Researcher: The target is the HalOD1 output domain-containing protein from Halomicrobium.

Target sequence: MTDGHQSVASTVSPPDDPTLEYEREAEEPLVDAVVAAVGDATGTSVTDLQPLYSAVDPDALEALVESGGDVAIAFEYGSRRVVVDGERSVTVY

Starting nanobody: DVQLVESGGGLVQPGGSLRLSCAASESTVRLFLMAWYRQGPGEQRELVAVIRDDGKAEYADSVKGRFTISRDNAKNMVYLLMSNLRPEDTAVYYCNRLNRTPWGQGTQVTVSS

In silico complex, binder last:
């Protein structure tokens, strides 16, 4: 008898535990929030981080999030995995 | 669309000081991390200083203790006070929102004995 657990084993990709979760303020630019969050998560001065444009096109990132869809975008920046969604969340792993 | 105009560059002797200014066309500039970059002859553009929207400032190691970035949100201005200038500080200096394009014309700083 199968129990009520019809699992498809959860296929959630297992990111490691996040180092930092940050909710953007309503008018806070996304690119700035990402750079600041990675700096804070790594203890690194923003001036010592690689330029964000070497990891992702900042204008394209903002345009995708502003499109208003349910969008989650993951990329590597500052030797960390960053996940951004349209709910004003920036997560650094 | 925010437009940014750099000014205040010039010719200065080693050990001298200059204050660069960056005038923004819109008050929305206050929402951004603002930065000064520089590009020396034959070099890549490099980030020199950043000021966060809350006023926290951060600097490249090459200018720490010599340069001070500041902002005046009431006037839509960003400044870079450069002290104890060295010949290697010779560059075109650009103001911009951090990690954004396009670039303005910049302002030339030449440190020459």
């Amino acid at each position: 008898m199968t129990d009520g657990h019809q699992s498809v084993a959860s296929t959630v990709s297992p990111p490691d535990d996040p180092t930092l979760e940050y909710e953007r303020e309503a008018e806070e630019p996304l690119v700035d929030a990402v750079v600041a969050a990675v700096g804070d998560a790594t203890g690194t001065s923003v001036t010592d981080l690689q330029p964000l444009y070497s990891a992702v096109d900042p204008d394209a990132l903002e345009a995708l999030v502003e499109s208003g869809g349910d969008v989650a975008i993951a990329f590597e920046y500052g030797s960390r995995r960053v996940v951004v969604d349209g709910e004003r969340s920036v997560t650094v792993y | 669309d925010v437009q940014l105009v750099e000014s205040g560059g010039g010719l200065v002797q080693p050990g001298g000081s200059l204050r660069l200014s960056c005038a923004a066309s819109e008050s929305t500039v206050r929402l951004f991390l603002m930065a000064w970059y520089r590009q020396g002859p034959g070099e890549q553009r490099e980030l020199v200083a950043v000021i966060r929207d809350d006023g926290k400032a951060e600097y490249a190691d090459s200018v720490k203790g010599r340069f001070t970035i500041s902002r005046d949100n009431a006037k839509n201005m960003v400044y870079l006070l450069m002290s104890n200038l060295r010949p290697e500080d010779t560059a075109v200096y650009y103001c911009n929102r951090l990690n954004r394009t396009p670039w303005g014309q910049g302002t030339q700083v030449t440190v020459s004995s």

Modeller: All structures and binding changes here are computed predictions, not measurements.

Researcher: Numbering each chain sequentially, take F32I in the binder's CDR1. Is it predicted to be a poorer binder than the starting design?

Modeller: Yes, poorer. Phe32 rests against Pro29 in a target loop, whereas the isoleucine design has no reliable pose. Aromatic rings stack well on proline, and a branched aliphatic side chain probably cannot replace that flat face. The starting design remains the incumbent.

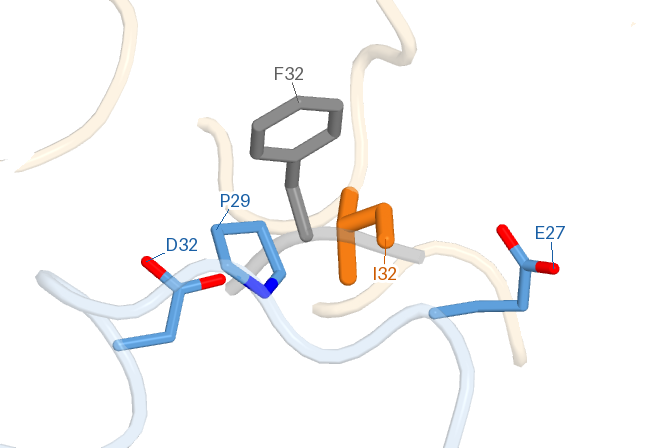
F32I near target Glu27, Pro29 and Asp32, with the old side chain gray, the new one orange and target residues blue. Only one of the repeated predictions is pictured each time, with dashes for its possible hydrogen bonds; only those that persist from model to model count as bonds in the text.

Researcher: Rate N99R, in CDR3: helps, hurts or neutral?

Modeller: It hurts the prediction badly. Asn99 grazes the target's Val35, Pro51, Leu52, Tyr53 and Pro58. The arginine design cannot be placed with confidence, perhaps because this largely nonpolar patch accommodates a long, charged side chain poorly.

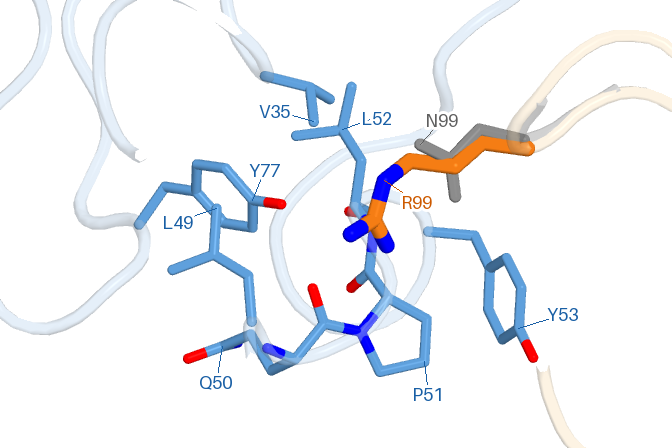
N99R overlaid on the incumbent's pose, near target Val35, Pro51, Leu52 and Tyr53.

Researcher: Tighter or looser binding after R52G+L98R+T101S?

Modeller: Much looser, as modelled, with an uncertain pose. In the incumbent, CDR2's Arg52 forms a salt bridge with target Asp40, and CDR3's Leu98 sits against target Val35. Thr101 has no consistent partner. Removing the bridge and putting charge beside a valine could both be costly, but their effects cannot be separated.

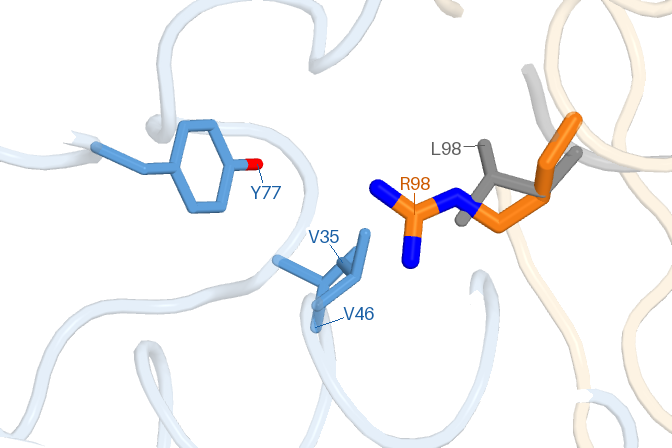
L98R overlaid on the incumbent's pose, near target Val35, Val46 and Tyr77.

Researcher: Does R52L alone make the binder less effective?

Modeller: Yes, less effective in the prediction, and no dependable pose emerges. Leucine cannot pair with the target's helical Asp40, which suggests that the salt bridge helps anchor the starting design.

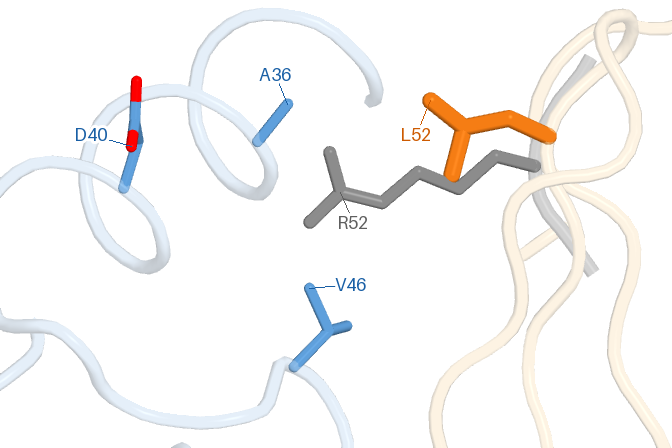
R52L near target Ala36, Asp40 and Val46.

Researcher: With L31I+L33F+V50I, does the binder become less sticky?

Modeller: Yes, it is predicted to be far less sticky. CDR1's Leu33 lies against target Asp32 and hydrogen-bonds to it through the backbone, CDR2's Val50 meets target Val46 and Thr47, and Leu31 has no regular contact. The new design's placement is unresolved. Extra bulk at binder positions 33 and 50 may crowd the interface, though no single change can be blamed.

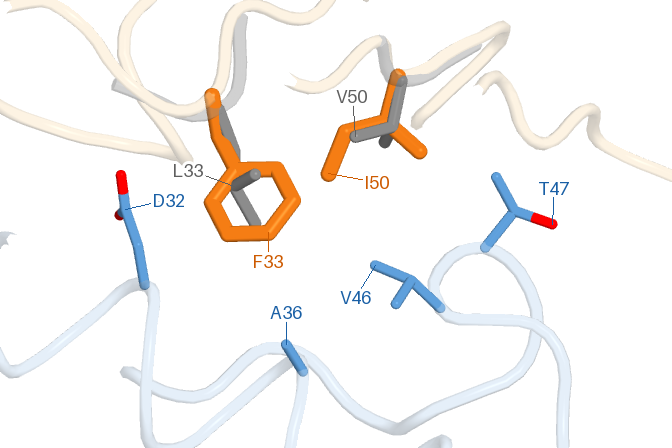
L33F+V50I overlaid on the incumbent's pose, near target Asp32, Ala36, Val46 and Thr47.

Researcher: Is E58S, in CDR2, an improvement over the incumbent?

Modeller: No, it is predicted to be on par. Glu58 touches the target's Ser45 and Val46 and hydrogen-bonds to the Val46 backbone. Serine touches Ser45 and bonds to it instead. One polar contact seems to substitute for another, and the incumbent keeps Glu58.

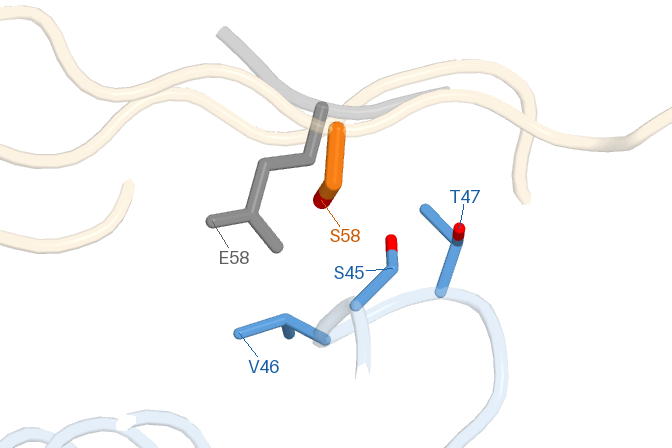
E58S near target Ser45, Val46 and Thr47.

Researcher: Is R100Y, in CDR3, a poorer binder?

Modeller: No, an equivalent one by prediction. Arg100 forms salt bridges with the target's Asp32 and Glu62. Tyrosine only brushes target Pro29 and Asp32, and binder Leu98 also loses its contact with target Val35. The contacts do not explain why these losses cost so little. Arg100 stays.

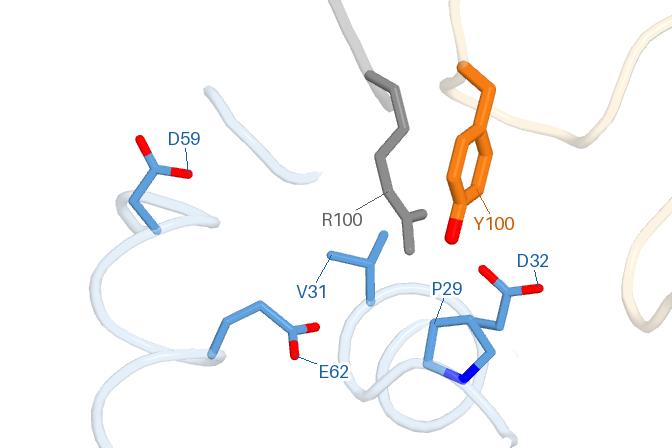
R100Y near target Pro29, Asp32 and Glu62.

Researcher: How does V50W rate: helpful, harmful or neutral?

Modeller: Very harmful to predicted binding. The binder's small Val50 fits against target Val46 and Thr47, while the tryptophan design finds no convincing pose. There is probably too little room for its double ring.

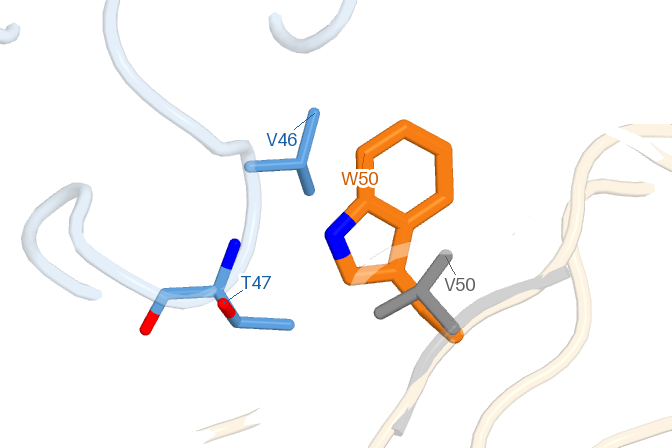
V50W overlaid on the incumbent's pose, near target Val46 and Thr47.

Researcher: Is binding tighter or looser with L33M?

Modeller: Much tighter, as computed. Like leucine, the binder's methionine lies against target Asp32 and keeps the backbone hydrogen bond, so the contacts alone do not account for the gain. Its flexible, unbranched chain may settle more comfortably against the target helix. This design becomes the incumbent.

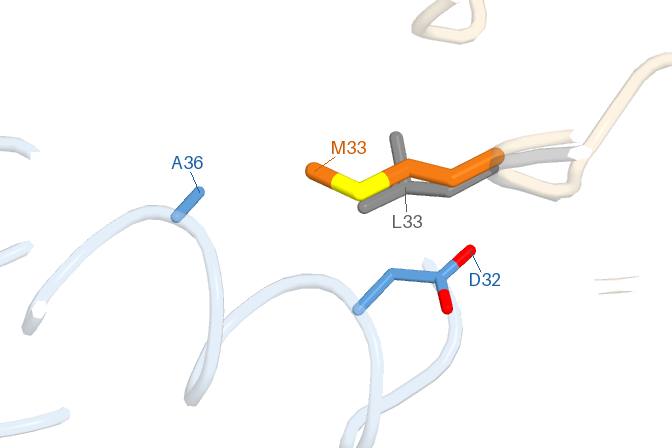
L33M near target Asp32 and Ala36.

Researcher: Does adding N99H render the binder less effective?

Modeller: Yes, it is expected to be less effective. With Met33 present, the binder's Asn99 touches target Leu52 and hydrogen-bonds to its backbone. Histidine touches target Pro51 and Leu52 but lacks that bond, and the modest extra packing apparently fails to compensate.

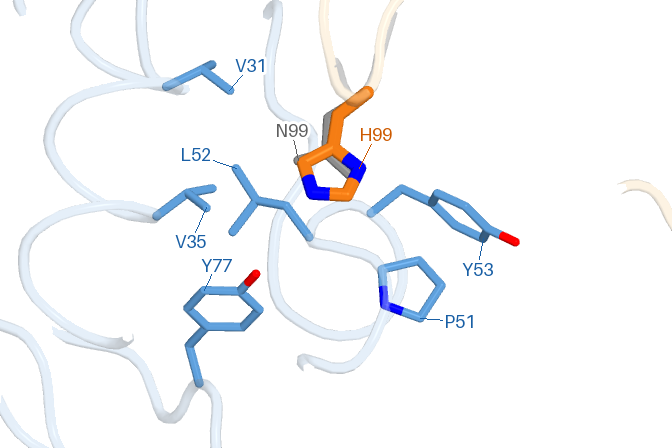
N99H near target Val35, Pro51, Leu52 and Tyr53.

Researcher: Does F32W leave the binder less sticky?

Modeller: Yes, less sticky in the model. Tryptophan still meets target Pro29, just as the binder's Phe32 does, so no lost contact explains the drop. Taken with the isoleucine result, it suggests that this spot prefers a single aromatic ring.

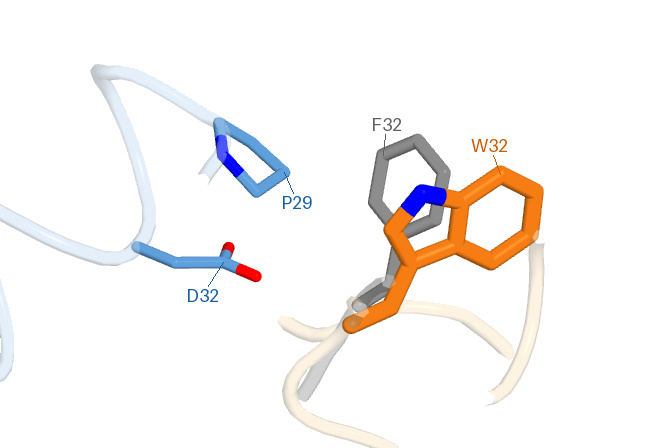
F32W near target Pro29 and Asp32.

Researcher: Does V50L+R52I+N99Y improve on the incumbent?

Modeller: No, the prediction is about level. The binder's Tyr99 gives up the hydrogen bond to target Leu52 but spreads across Val35, Pro51, Leu52 and Tyr53. Binder Leu50 keeps target Val46 and loses Thr47. Binder Ile52 has no lasting contact, though in this incumbent Arg52 only skims target Ala36. Meanwhile, binder Glu58 trades a hydrogen bond to target Ser45 for one to the Thr47 backbone. Gains and losses may cancel, and none of these changes is kept here.

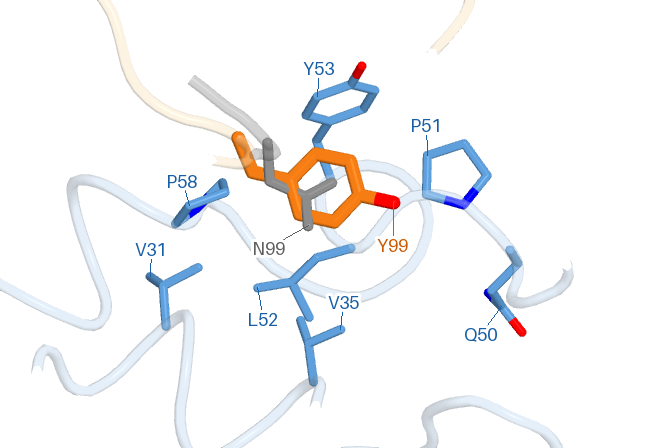
N99Y, within the combined change, near target Val35, Pro51, Leu52 and Tyr53.

Researcher: Is the N99P design a poorer binder?

Modeller: Yes, far poorer by prediction. The binder docks differently, with its Pro99 against target Thr19, Leu20 and Glu21 rather than Leu52. Proline cannot donate a hydrogen bond and restricts the backbone, so it may bend CDR3 out of the shape that suits the original site.

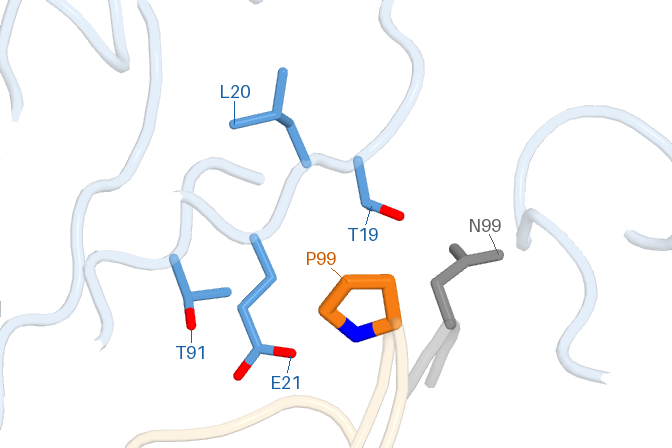
N99P near target Thr19, Leu20 and Glu21, with the old binder overlaid on the new pose.

Researcher: Does V50M+R52D+L98W help, hurt or make no difference?

Modeller: It hurts greatly in the prediction, leaving no trustworthy pose. The incumbent's Val50 contacts target Val46 and Thr47, its Arg52 skims Ala36, and its Leu98 lightly touches Val31, Asp32, Val35 and Val46. Two larger side chains could crowd this surface, and aspartate could be repelled by target Asp40. Any of the three may contribute.

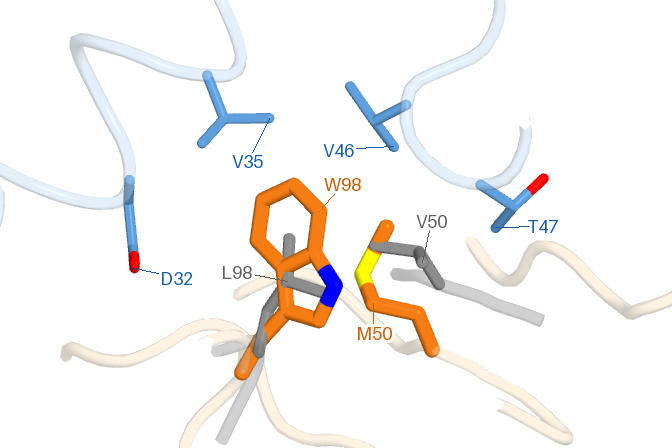
V50M+L98W near target Asp32, Val35, Val46 and Thr47.

Researcher: Tighter or looser with N99Y by itself?

Modeller: Tighter, the model predicts. Again the tyrosine exchanges asparagine's hydrogen bond for packing against target Val35, Pro51, Leu52 and Tyr53. A broad, uncharged ring plausibly covers this patch better than histidine or arginine can. Elsewhere, the binder's framework Ala60 gains a backbone hydrogen bond to target Thr47, while its Glu58 loses the bond to target Ser45. The result implies that V50L+R52I together offset this benefit earlier. The incumbent is now L33M+N99Y.

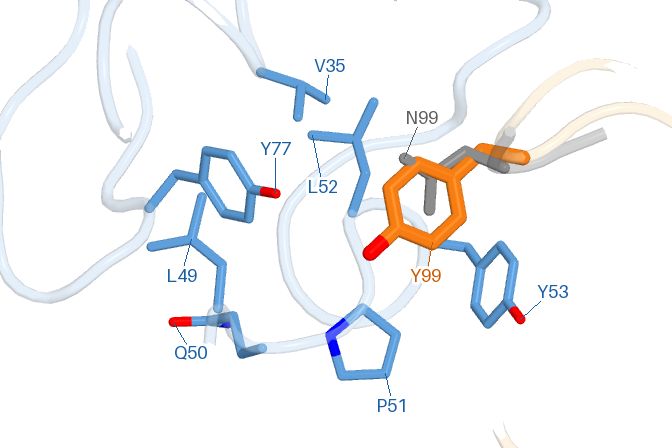
N99Y near target Val35, Pro51, Leu52 and Tyr53.

Researcher: Does F32Y make it less effective at binding?

Modeller: No, equally effective as predicted. Tyrosine preserves the ring contact with target Pro29, consistent with a preference for one ring, although binder Ala60 loses its bond to target Thr47. The hydroxyl brings no evident advantage, so the incumbent stands.

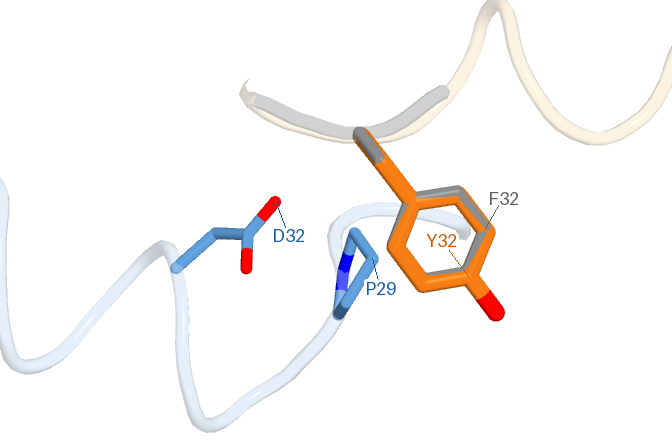
F32Y near target Pro29 and Asp32.

Researcher: With F32Y+D53S+T101E, does it become less sticky?

Modeller: No, it is predicted to become stickier. The binder's Tyr32 still rests on target Pro29, while positions 53 in CDR2 and 101 in CDR3 make no persistent contact before or after. Since F32Y alone is neutral, the gain seems to need one or both of the other changes. The contacts offer no explanation, though an indirect effect on loop shape is possible. All three enter the incumbent.

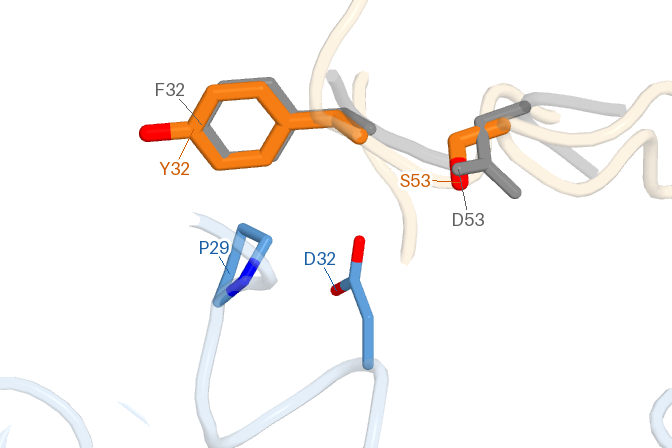
F32Y+D53S, with target Pro29 and Asp32.

Researcher: Is R100M an improvement over that incumbent?

Modeller: No, a predicted step backward. The binder's Arg100 lies against target Val31 and bridges Asp32 and Glu62, whereas methionine holds no stable contact. Losing the charge pairs probably matters here. Yet tyrosine is tolerated in the starting design, so the cost may depend on the replacement or on the rest of the binder. Arg100 is retained.

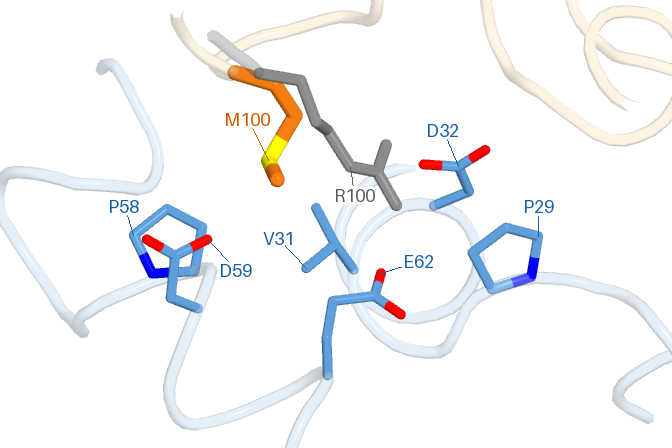
R100M near target Val31, Asp32 and Glu62.

Researcher: Which design is best overall?

Modeller: F32Y+L33M+D53S+N99Y+T101E, which has a confidently modelled interface and is predicted to bind far better than the starting design.

Its sequence: DVQLVESGGGLVQPGGSLRLSCAASESTVRLYMMAWYRQGPGEQRELVAVIRSDGKAEYADSVKGRFTISRDNAKNMVYLLMSNLRPEDTAVYYCNRLYREPWGQGTQVTVSS

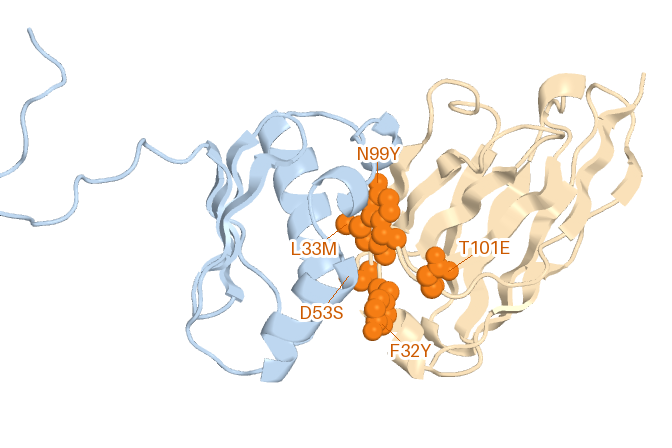
The whole final complex, with the target pale blue, the binder pale orange and side chains that differ from the start as orange spheres.

Researcher: What does this target want from a binder?

Modeller: The predictions favor well-fitted nonpolar packing with positive charge beside the target's acidic residues. The clearest gains come from methionine at binder position 33, which in the final design lies against target Asp32 and Ala36, and tyrosine at 99, over target Val35, Pro51 and Leu52. Binder position 32 suits phenylalanine or tyrosine against target Pro29. The binder's Val50 and Leu98 are best kept modest in size and nonpolar, facing target Val46 and Val35 respectively.

Among the charges, binder Arg52 and Lys56 pair with target Asp40, and binder Arg100 with target Asp32 and Glu62, although neither arginine is essential in every design. The backbones of binder Tyr59 and Ala60 hydrogen-bond to target Thr47, and binder position 58 tolerates glutamate or serine.

The predictions disfavor isoleucine or tryptophan at binder position 32, tryptophan at 50, and arginine, histidine or proline at 99. They also argue against swapping Arg52 for leucine or Arg100 for methionine.